# Minibinder variants against a bacterial retroviral-like aspartic protease

The binder covers a patch of strands and adjoining loops on a bacterial retroviral-like aspartic protease, a surface that mixes hydrophobic and charged side chains. It is an 80-residue minibinder that faces this patch with its second and third helices.

Target sequence: MSIIRIPLRFTGSKGEKIVYALFDSGATYSCLSTETANEIETPVKLYEPLRIATASESHCVVVEEAMRADFYHDDIRLSDEFMVVPGLSEEAIIGINTLQKWRIKLDFEHDKVIVNPKVAEYILKDLKEPRNKGQRKVE

Starting binder: VRFLTDAESDREIARYRRIAANPRYSKILRLGAAYLVDKYQDFKRLMRRTGGRRTPATVRAARKLRREMGEIERRLRAAQ

All structures and outcomes are computed, not measured, with binding inferred from the interfaces of modelled complexes. Each variant is built on the running best, initially the starting binder, and ranked against it. Mutations always refer to the binder.

## 1. G32H and Y35F

Both mutations sit in helix 2. G32 grazes target P7, while Y35 rests against target I18, Y20 and E91 and hydrogen-bonds to E91. Basically, the pair pushes predicted binding downward. The variant has no reliable pose from which to read new contacts. Crowding at position 32 or loss of the tyrosine hydroxyl could be responsible, and neither mutation is kept.

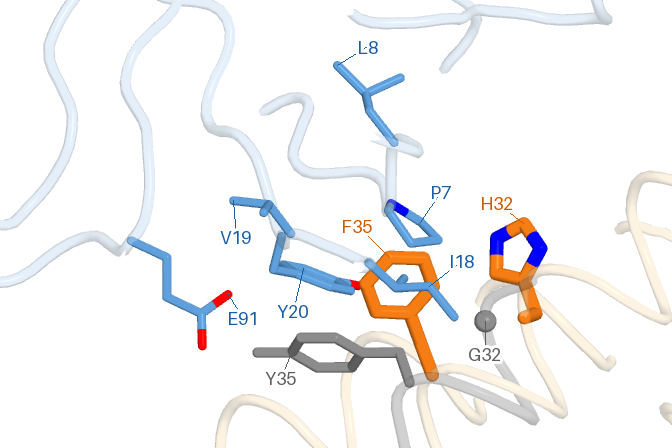
Y35F and G32H are overlaid on the earlier pose, with old side chains in gray, new ones in orange, and target residues including P7, I18, Y20 and E91 in blue. The close-ups each come from a single predicted structure, whose polar contacts are dashed; the text goes by what most predictions agree on, which may be fewer bonds.

## 2. R74K

R74, in helix 3, forms a salt bridge with target D111. With R74K in place, binding is expected to stay level with the running best. The lysine keeps the charge but makes no consistent target contact, suggesting that this particular bridge contributes little. The starting binder remains the running best.

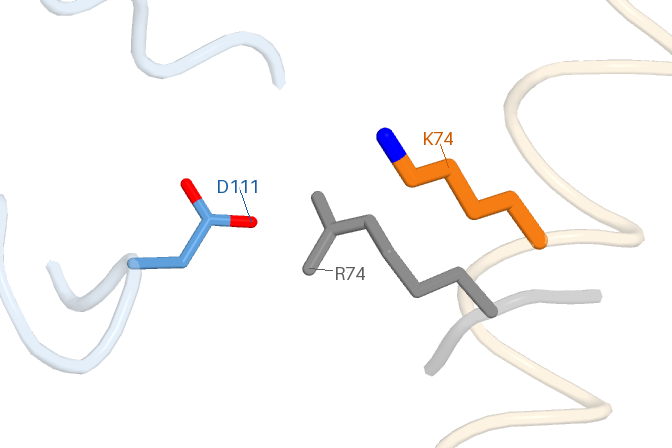
R74K is shown with target D111.

## 3. K39R and E71D

K39, in helix 2, pairs with target E91 and lies near the similarly charged target K17. E71, in helix 3, forms a salt bridge with target R5 and a hydrogen bond with target Y20. Carrying K39R and E71D, the binder is predicted to bind better than the running best.

R39 keeps the same neighbours. The shorter D71 retains the hydrogen bond but loses the salt bridge, and binder K64 now lies against target E91. Arginine's broad charged group may engage E91 better, but the contacts do not clearly explain the gain, and neither mutation is tested alone. Both are carried forward.

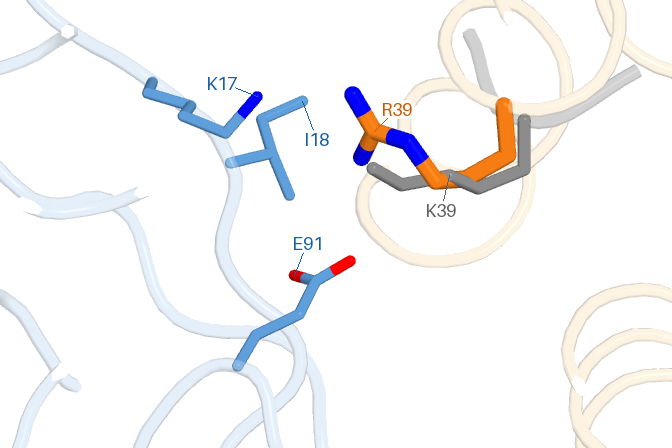
K39R is shown with target K17, I18 and E91.

## 4. I28W and G32R

In helix 2, I28 sits against target I6 and P7, and G32 just reaches P7. The likely effect of I28W with G32R is that modelled binding gets much weaker. No dependable arrangement of the complex emerges. Enlarging side chains on successive turns may hold the helix away from the target strand. Both mutations are dropped.

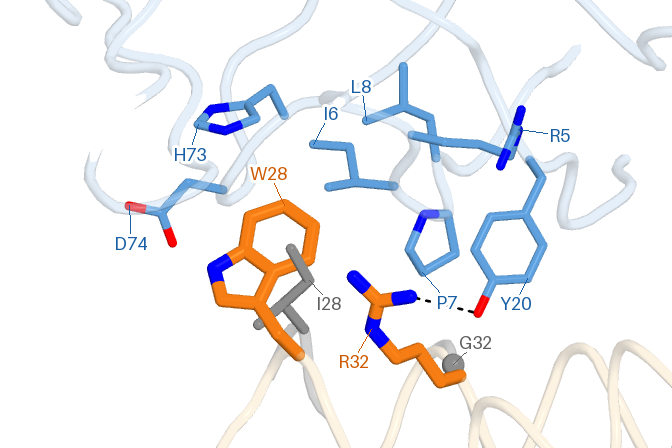
I28W and G32R appear among target residues including I6, P7, L8 and Y20.

## 5. D38S and R67Q

D38, in helix 2, brushes target I18, while R67, in helix 3, sits near the positive charge of target R5. The model says D38S with R67Q weakens the interface. The pose is uncertain, and the earlier contacts do not explain the loss, since removing a charge beside R5 should ease repulsion. The running best is unchanged.

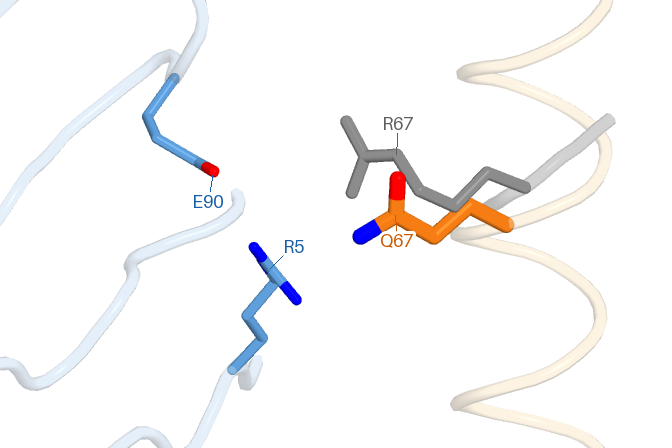
R67Q is shown with target R5 and E90.

## 6. Y35A

This mutation removes the helix 2 tyrosine that contacts target I18, Y20 and E91 and hydrogen-bonds to E91. Under Y35A, predicted affinity for the target goes up.

A35 touches only target I18, and other contacts rearrange. Binder K64 lets go of target E91, and binder D71 loses its hydrogen bond to target Y20. Binder R75 settles against Y20, though it also nears the like charge of target R5, as binder D42 does with target E39. These changes do not obviously add up to a gain, but a small side chain may let the helices seat more comfortably. Y35A joins the running best.

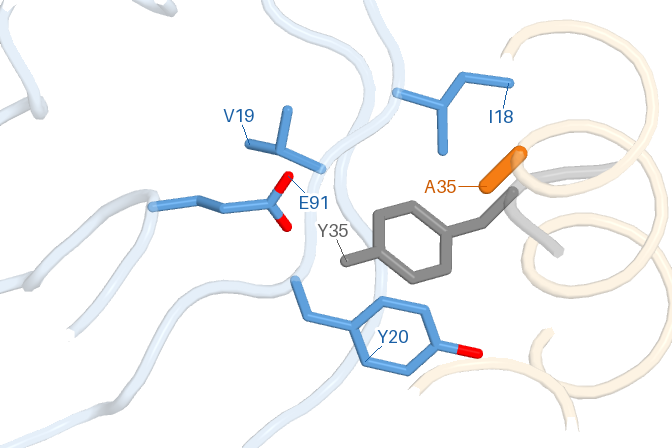
Y35A is shown with target I18, V19, Y20 and E91.

## 7. L31V

L31, in helix 2, nestles against target P7 and I18. In short, L31V pushes predicted binding sharply downward. The model cannot place the variant with confidence. Valine is still hydrophobic, but it is shorter and branches next to the backbone, so it probably falls short of the surface that leucine reaches. Leucine stays.

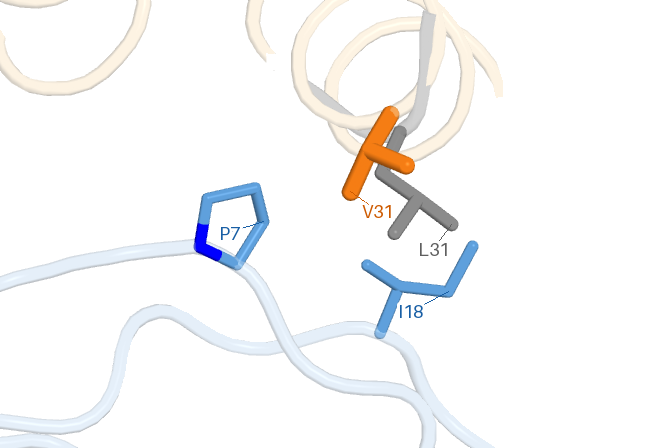
L31V is overlaid on the earlier pose beside target P7 and I18.

## 8. L31K and A34I

L31 contacts target P7 and I18, and A34, a turn along helix 2, skims I18. Once L31K and A34I are introduced, binding is expected to fall far below that of the running best. No trustworthy pose results. Burying a lysine charge against nonpolar residues is a plausible cost, although the bulkier isoleucine may contribute. Neither is kept.

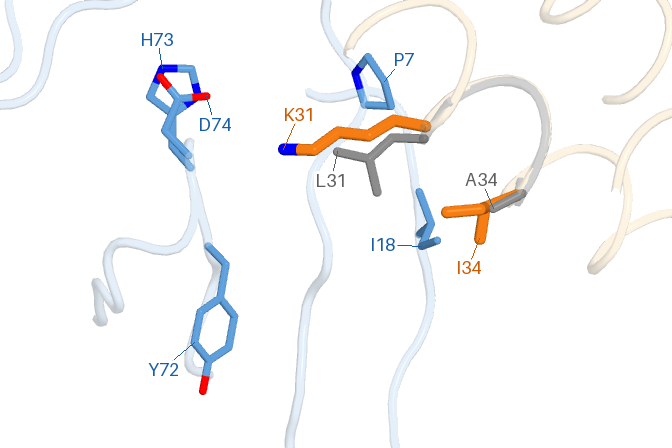
L31K and A34I are overlaid on the earlier pose with target P7, I18, Y72, H73 and D74.

## 9. G32H and A35F

In helix 2, G32 lightly touches target P7 and Y20, and A35 rests on target I18. Carrying G32H and A35F, the binder is predicted to bind far worse than the running best. Its placement is unresolved. These are the same residues introduced in variant 1, and again the rings may demand more room than this face allows. The running best stands.

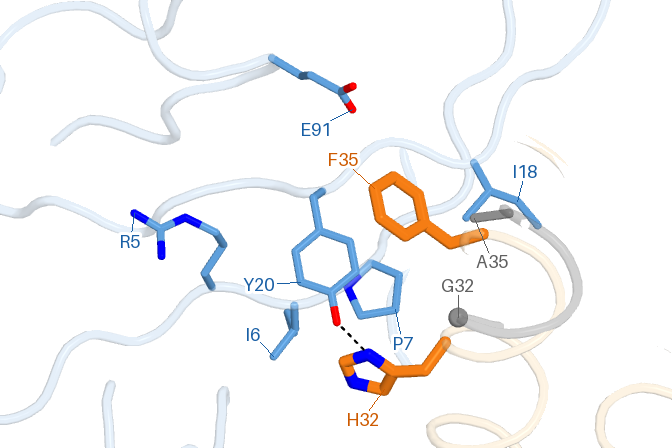
G32H and A35F appear with target residues including P7, I18, Y20 and E91.

## 10. R39F and R75M

R39, in helix 2, forms a salt bridge with target E91 and a hydrogen bond to the backbone of target I18, close to target K17. R75, in helix 3, leans on target Y20 and R5, despite sharing the latter's charge. The expected effect of R39F with R75M is much weaker binding. New contacts cannot be assigned reliably. Phenylalanine cannot supply R39's polar bonds, which may matter, but its effect is inseparable from that of R75M. Both arginines stay.

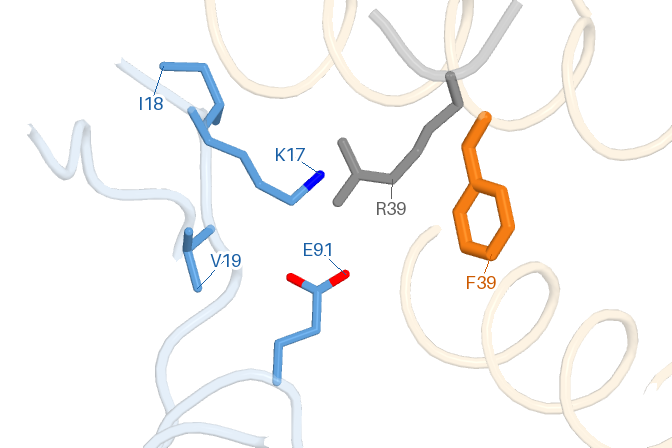
R39F is shown with target K17, I18, V19 and E91.

## 11. K27E and L31E

In helix 2, K27 makes only glancing contact with target D74 and D75, while L31 lies on target P7 and I18. The model says K27E with L31E greatly weakens the interface. It offers no settled pose. E27 would face acidic residues and E31 a hydrophobic patch, so either could be costly. The pair is set aside.

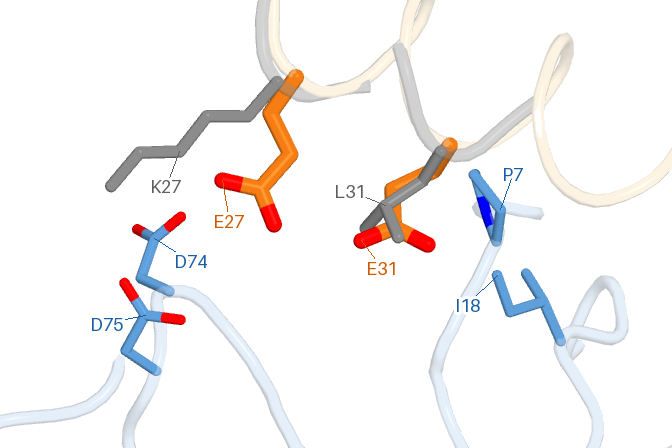
L31E and K27E are overlaid on the earlier pose with target P7, I18, D74 and D75.

## 12. G32L

G32, in helix 2, sits just within reach of target P7 and Y20. Under G32L, computed affinity drops steeply. The complex has no well-defined pose. Leucine normally suits a helix better than glycine does, so lack of space at the interface is the likelier cause. This also fits the losses in variants carrying histidine or arginine here. Glycine is retained.

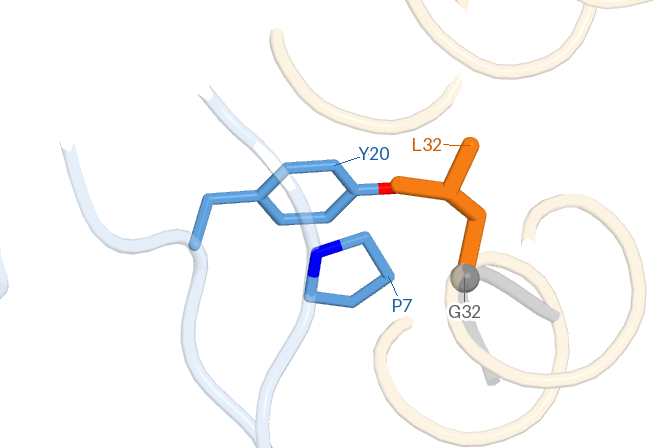
G32L is overlaid on the earlier pose beside target P7 and Y20.

## 13. R39M and R75I

R39 links helix 2 to target E91 and the I18 backbone, and R75, in helix 3, lies against target R5 and Y20. Basically, R39M with R75I pushes modelled binding far downward. The pose is again unreliable. Methionine is long and flexible, hinting that position 39 needs polar character as well as reach, though R75I could also account for the loss. Neither mutation is carried forward.

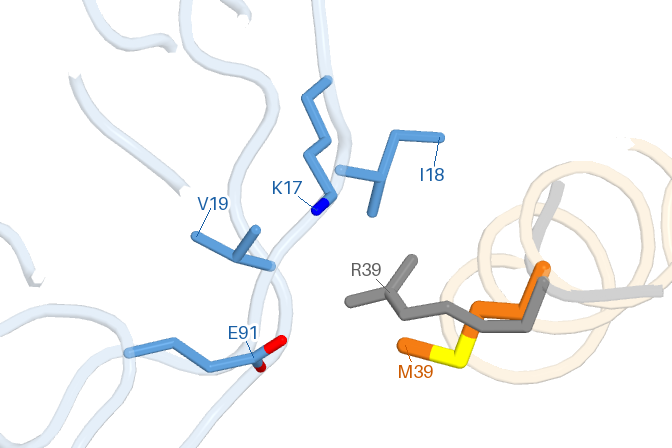
R39M is overlaid on the earlier pose with target K17, I18, V19 and E91.

## 14. L31Y and K64N

L31, in helix 2, meets target P7 and I18, while K64, in helix 3, now rests against target E35. With L31Y and K64N, binding is expected to decrease greatly relative to the running best. No convincing placement is found. Tyrosine's rigid ring may fit poorly at position 31, and asparagine may be too short to reach E35. Both are discarded.

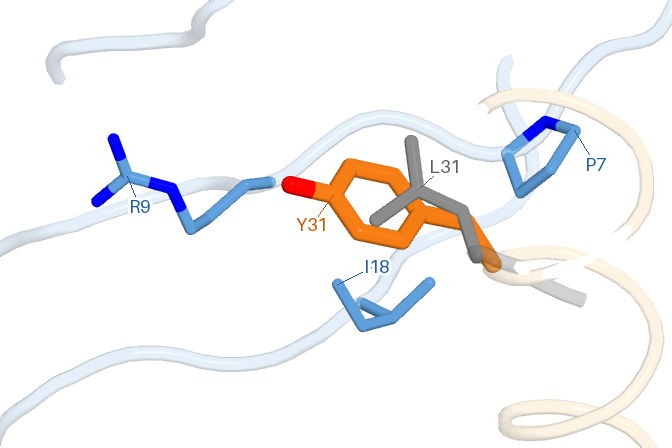
L31Y is shown with target P7, R9 and I18.

## 15. R39L and I72M

R39, in helix 2, bonds to target E91 and the I18 backbone, and I72, in helix 3, presses on target Y20. Carrying R39L and I72M, the binder is predicted to bind much worse than the running best. Its contacts are uncertain. Every nonpolar replacement of R39 accompanies a large loss, suggesting that its polar bonds matter, although each comes with a second mutation. The running best holds.

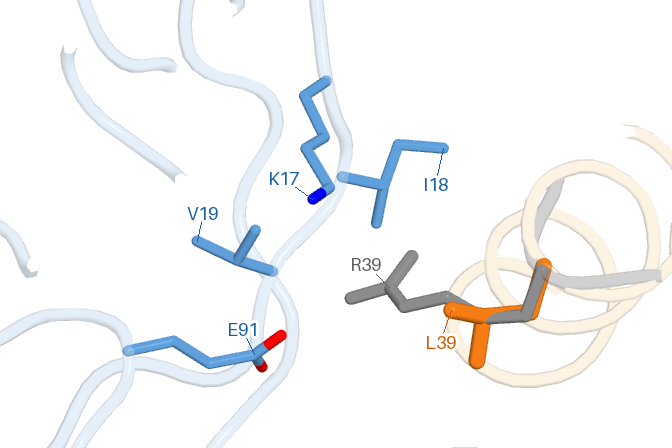
R39L is overlaid on the earlier pose with target K17, I18, V19 and E91.

## 16. L31M and E68L

L31, in helix 2, touches target P7 and I18, while E68, in helix 3, holds its negative charge near target E91. The likely effect of L31M with E68L is that computed binding gets much stronger.

The pose shifts. M31 reaches target L8 as well as P7 and I18, and L68 lies against target Y20. Binder A35 also meets Y20, the backbone of binder G32 hydrogen-bonds to it, and binder R60 contacts target G87. Binder I72 and R75 leave Y20, and R75's charge moves away from that of target R5.

Flexible methionine may follow the hydrophobic surface more closely, while leucine plausibly trades charge repulsion for nonpolar contact. Their shares cannot be separated, and both are kept.

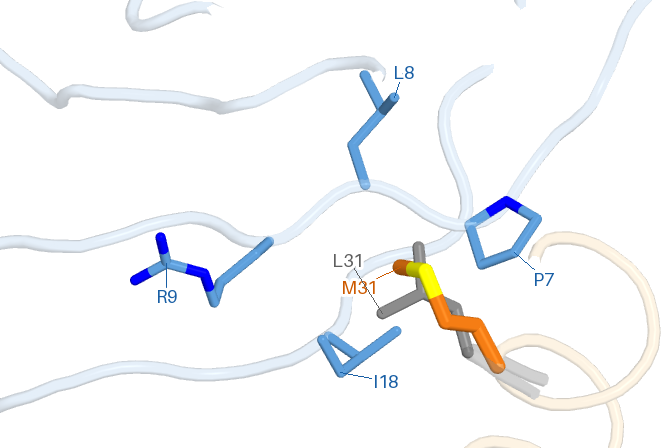
L31M is shown with target P7, L8, R9 and I18.

## The best design

Variant 16 is the overall best, with predicted binding far above the start. It carries L31M, Y35A, K39R, E68L and E71D, and its interface is modelled with confidence.

Final binder: VRFLTDAESDREIARYRRIAANPRYSKILRMGAAALVDRYQDFKRLMRRTGGRRTPATVRAARKLRRLMGDIERRLRAAQ

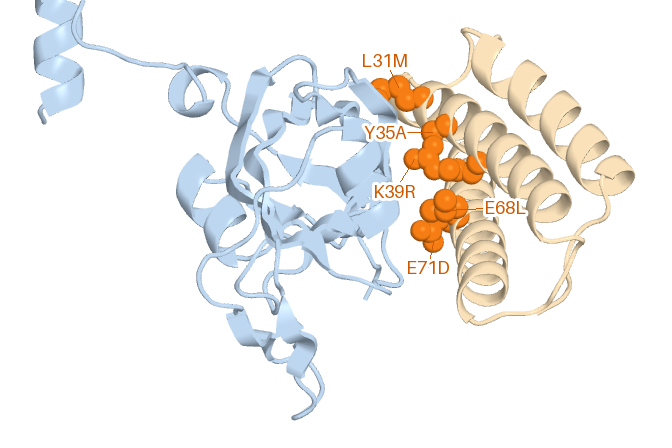
The whole final complex is shown with the target in pale blue, the binder in pale orange, and side chains that differ from the start as orange spheres.

## What this target wants from a binder

The predictions favor a close hydrophobic fit over target P7, L8, I18 and Y20. Binder position 31 does best with a nonpolar side chain of sufficient reach, leucine or, in the best design, methionine. Valine alone is very costly, and variants with charged or aromatic residues there also rank poorly. Binder I28 and L68 extend the cover over target P7 and Y20, respectively.

Nearby, the predictions favor small residues: glycine at binder position 32 and alanine at 35. A residue with little contact may be what allows a close approach, and a well-connected one such as Y35 can still be worth shrinking.

Around this core, the favored design matches charges. Binder R39 engages target E91 and the I18 backbone. Further salt bridges join binder K27 to target D75, D38 to target K17, R60 to target E35, K64 to target E91, R67 to target E90, D71 to target R5, and R74 and R75 to target D111. Their individual value is mostly untested, and R74 tolerates lysine.

Overall, the predictions argue against bulk at binder positions 32 and 35 and a short side chain at 31. More tentatively, they disfavor charge at 31, an acidic residue at 68, and nonpolar replacements for the arginines at 39 and 75.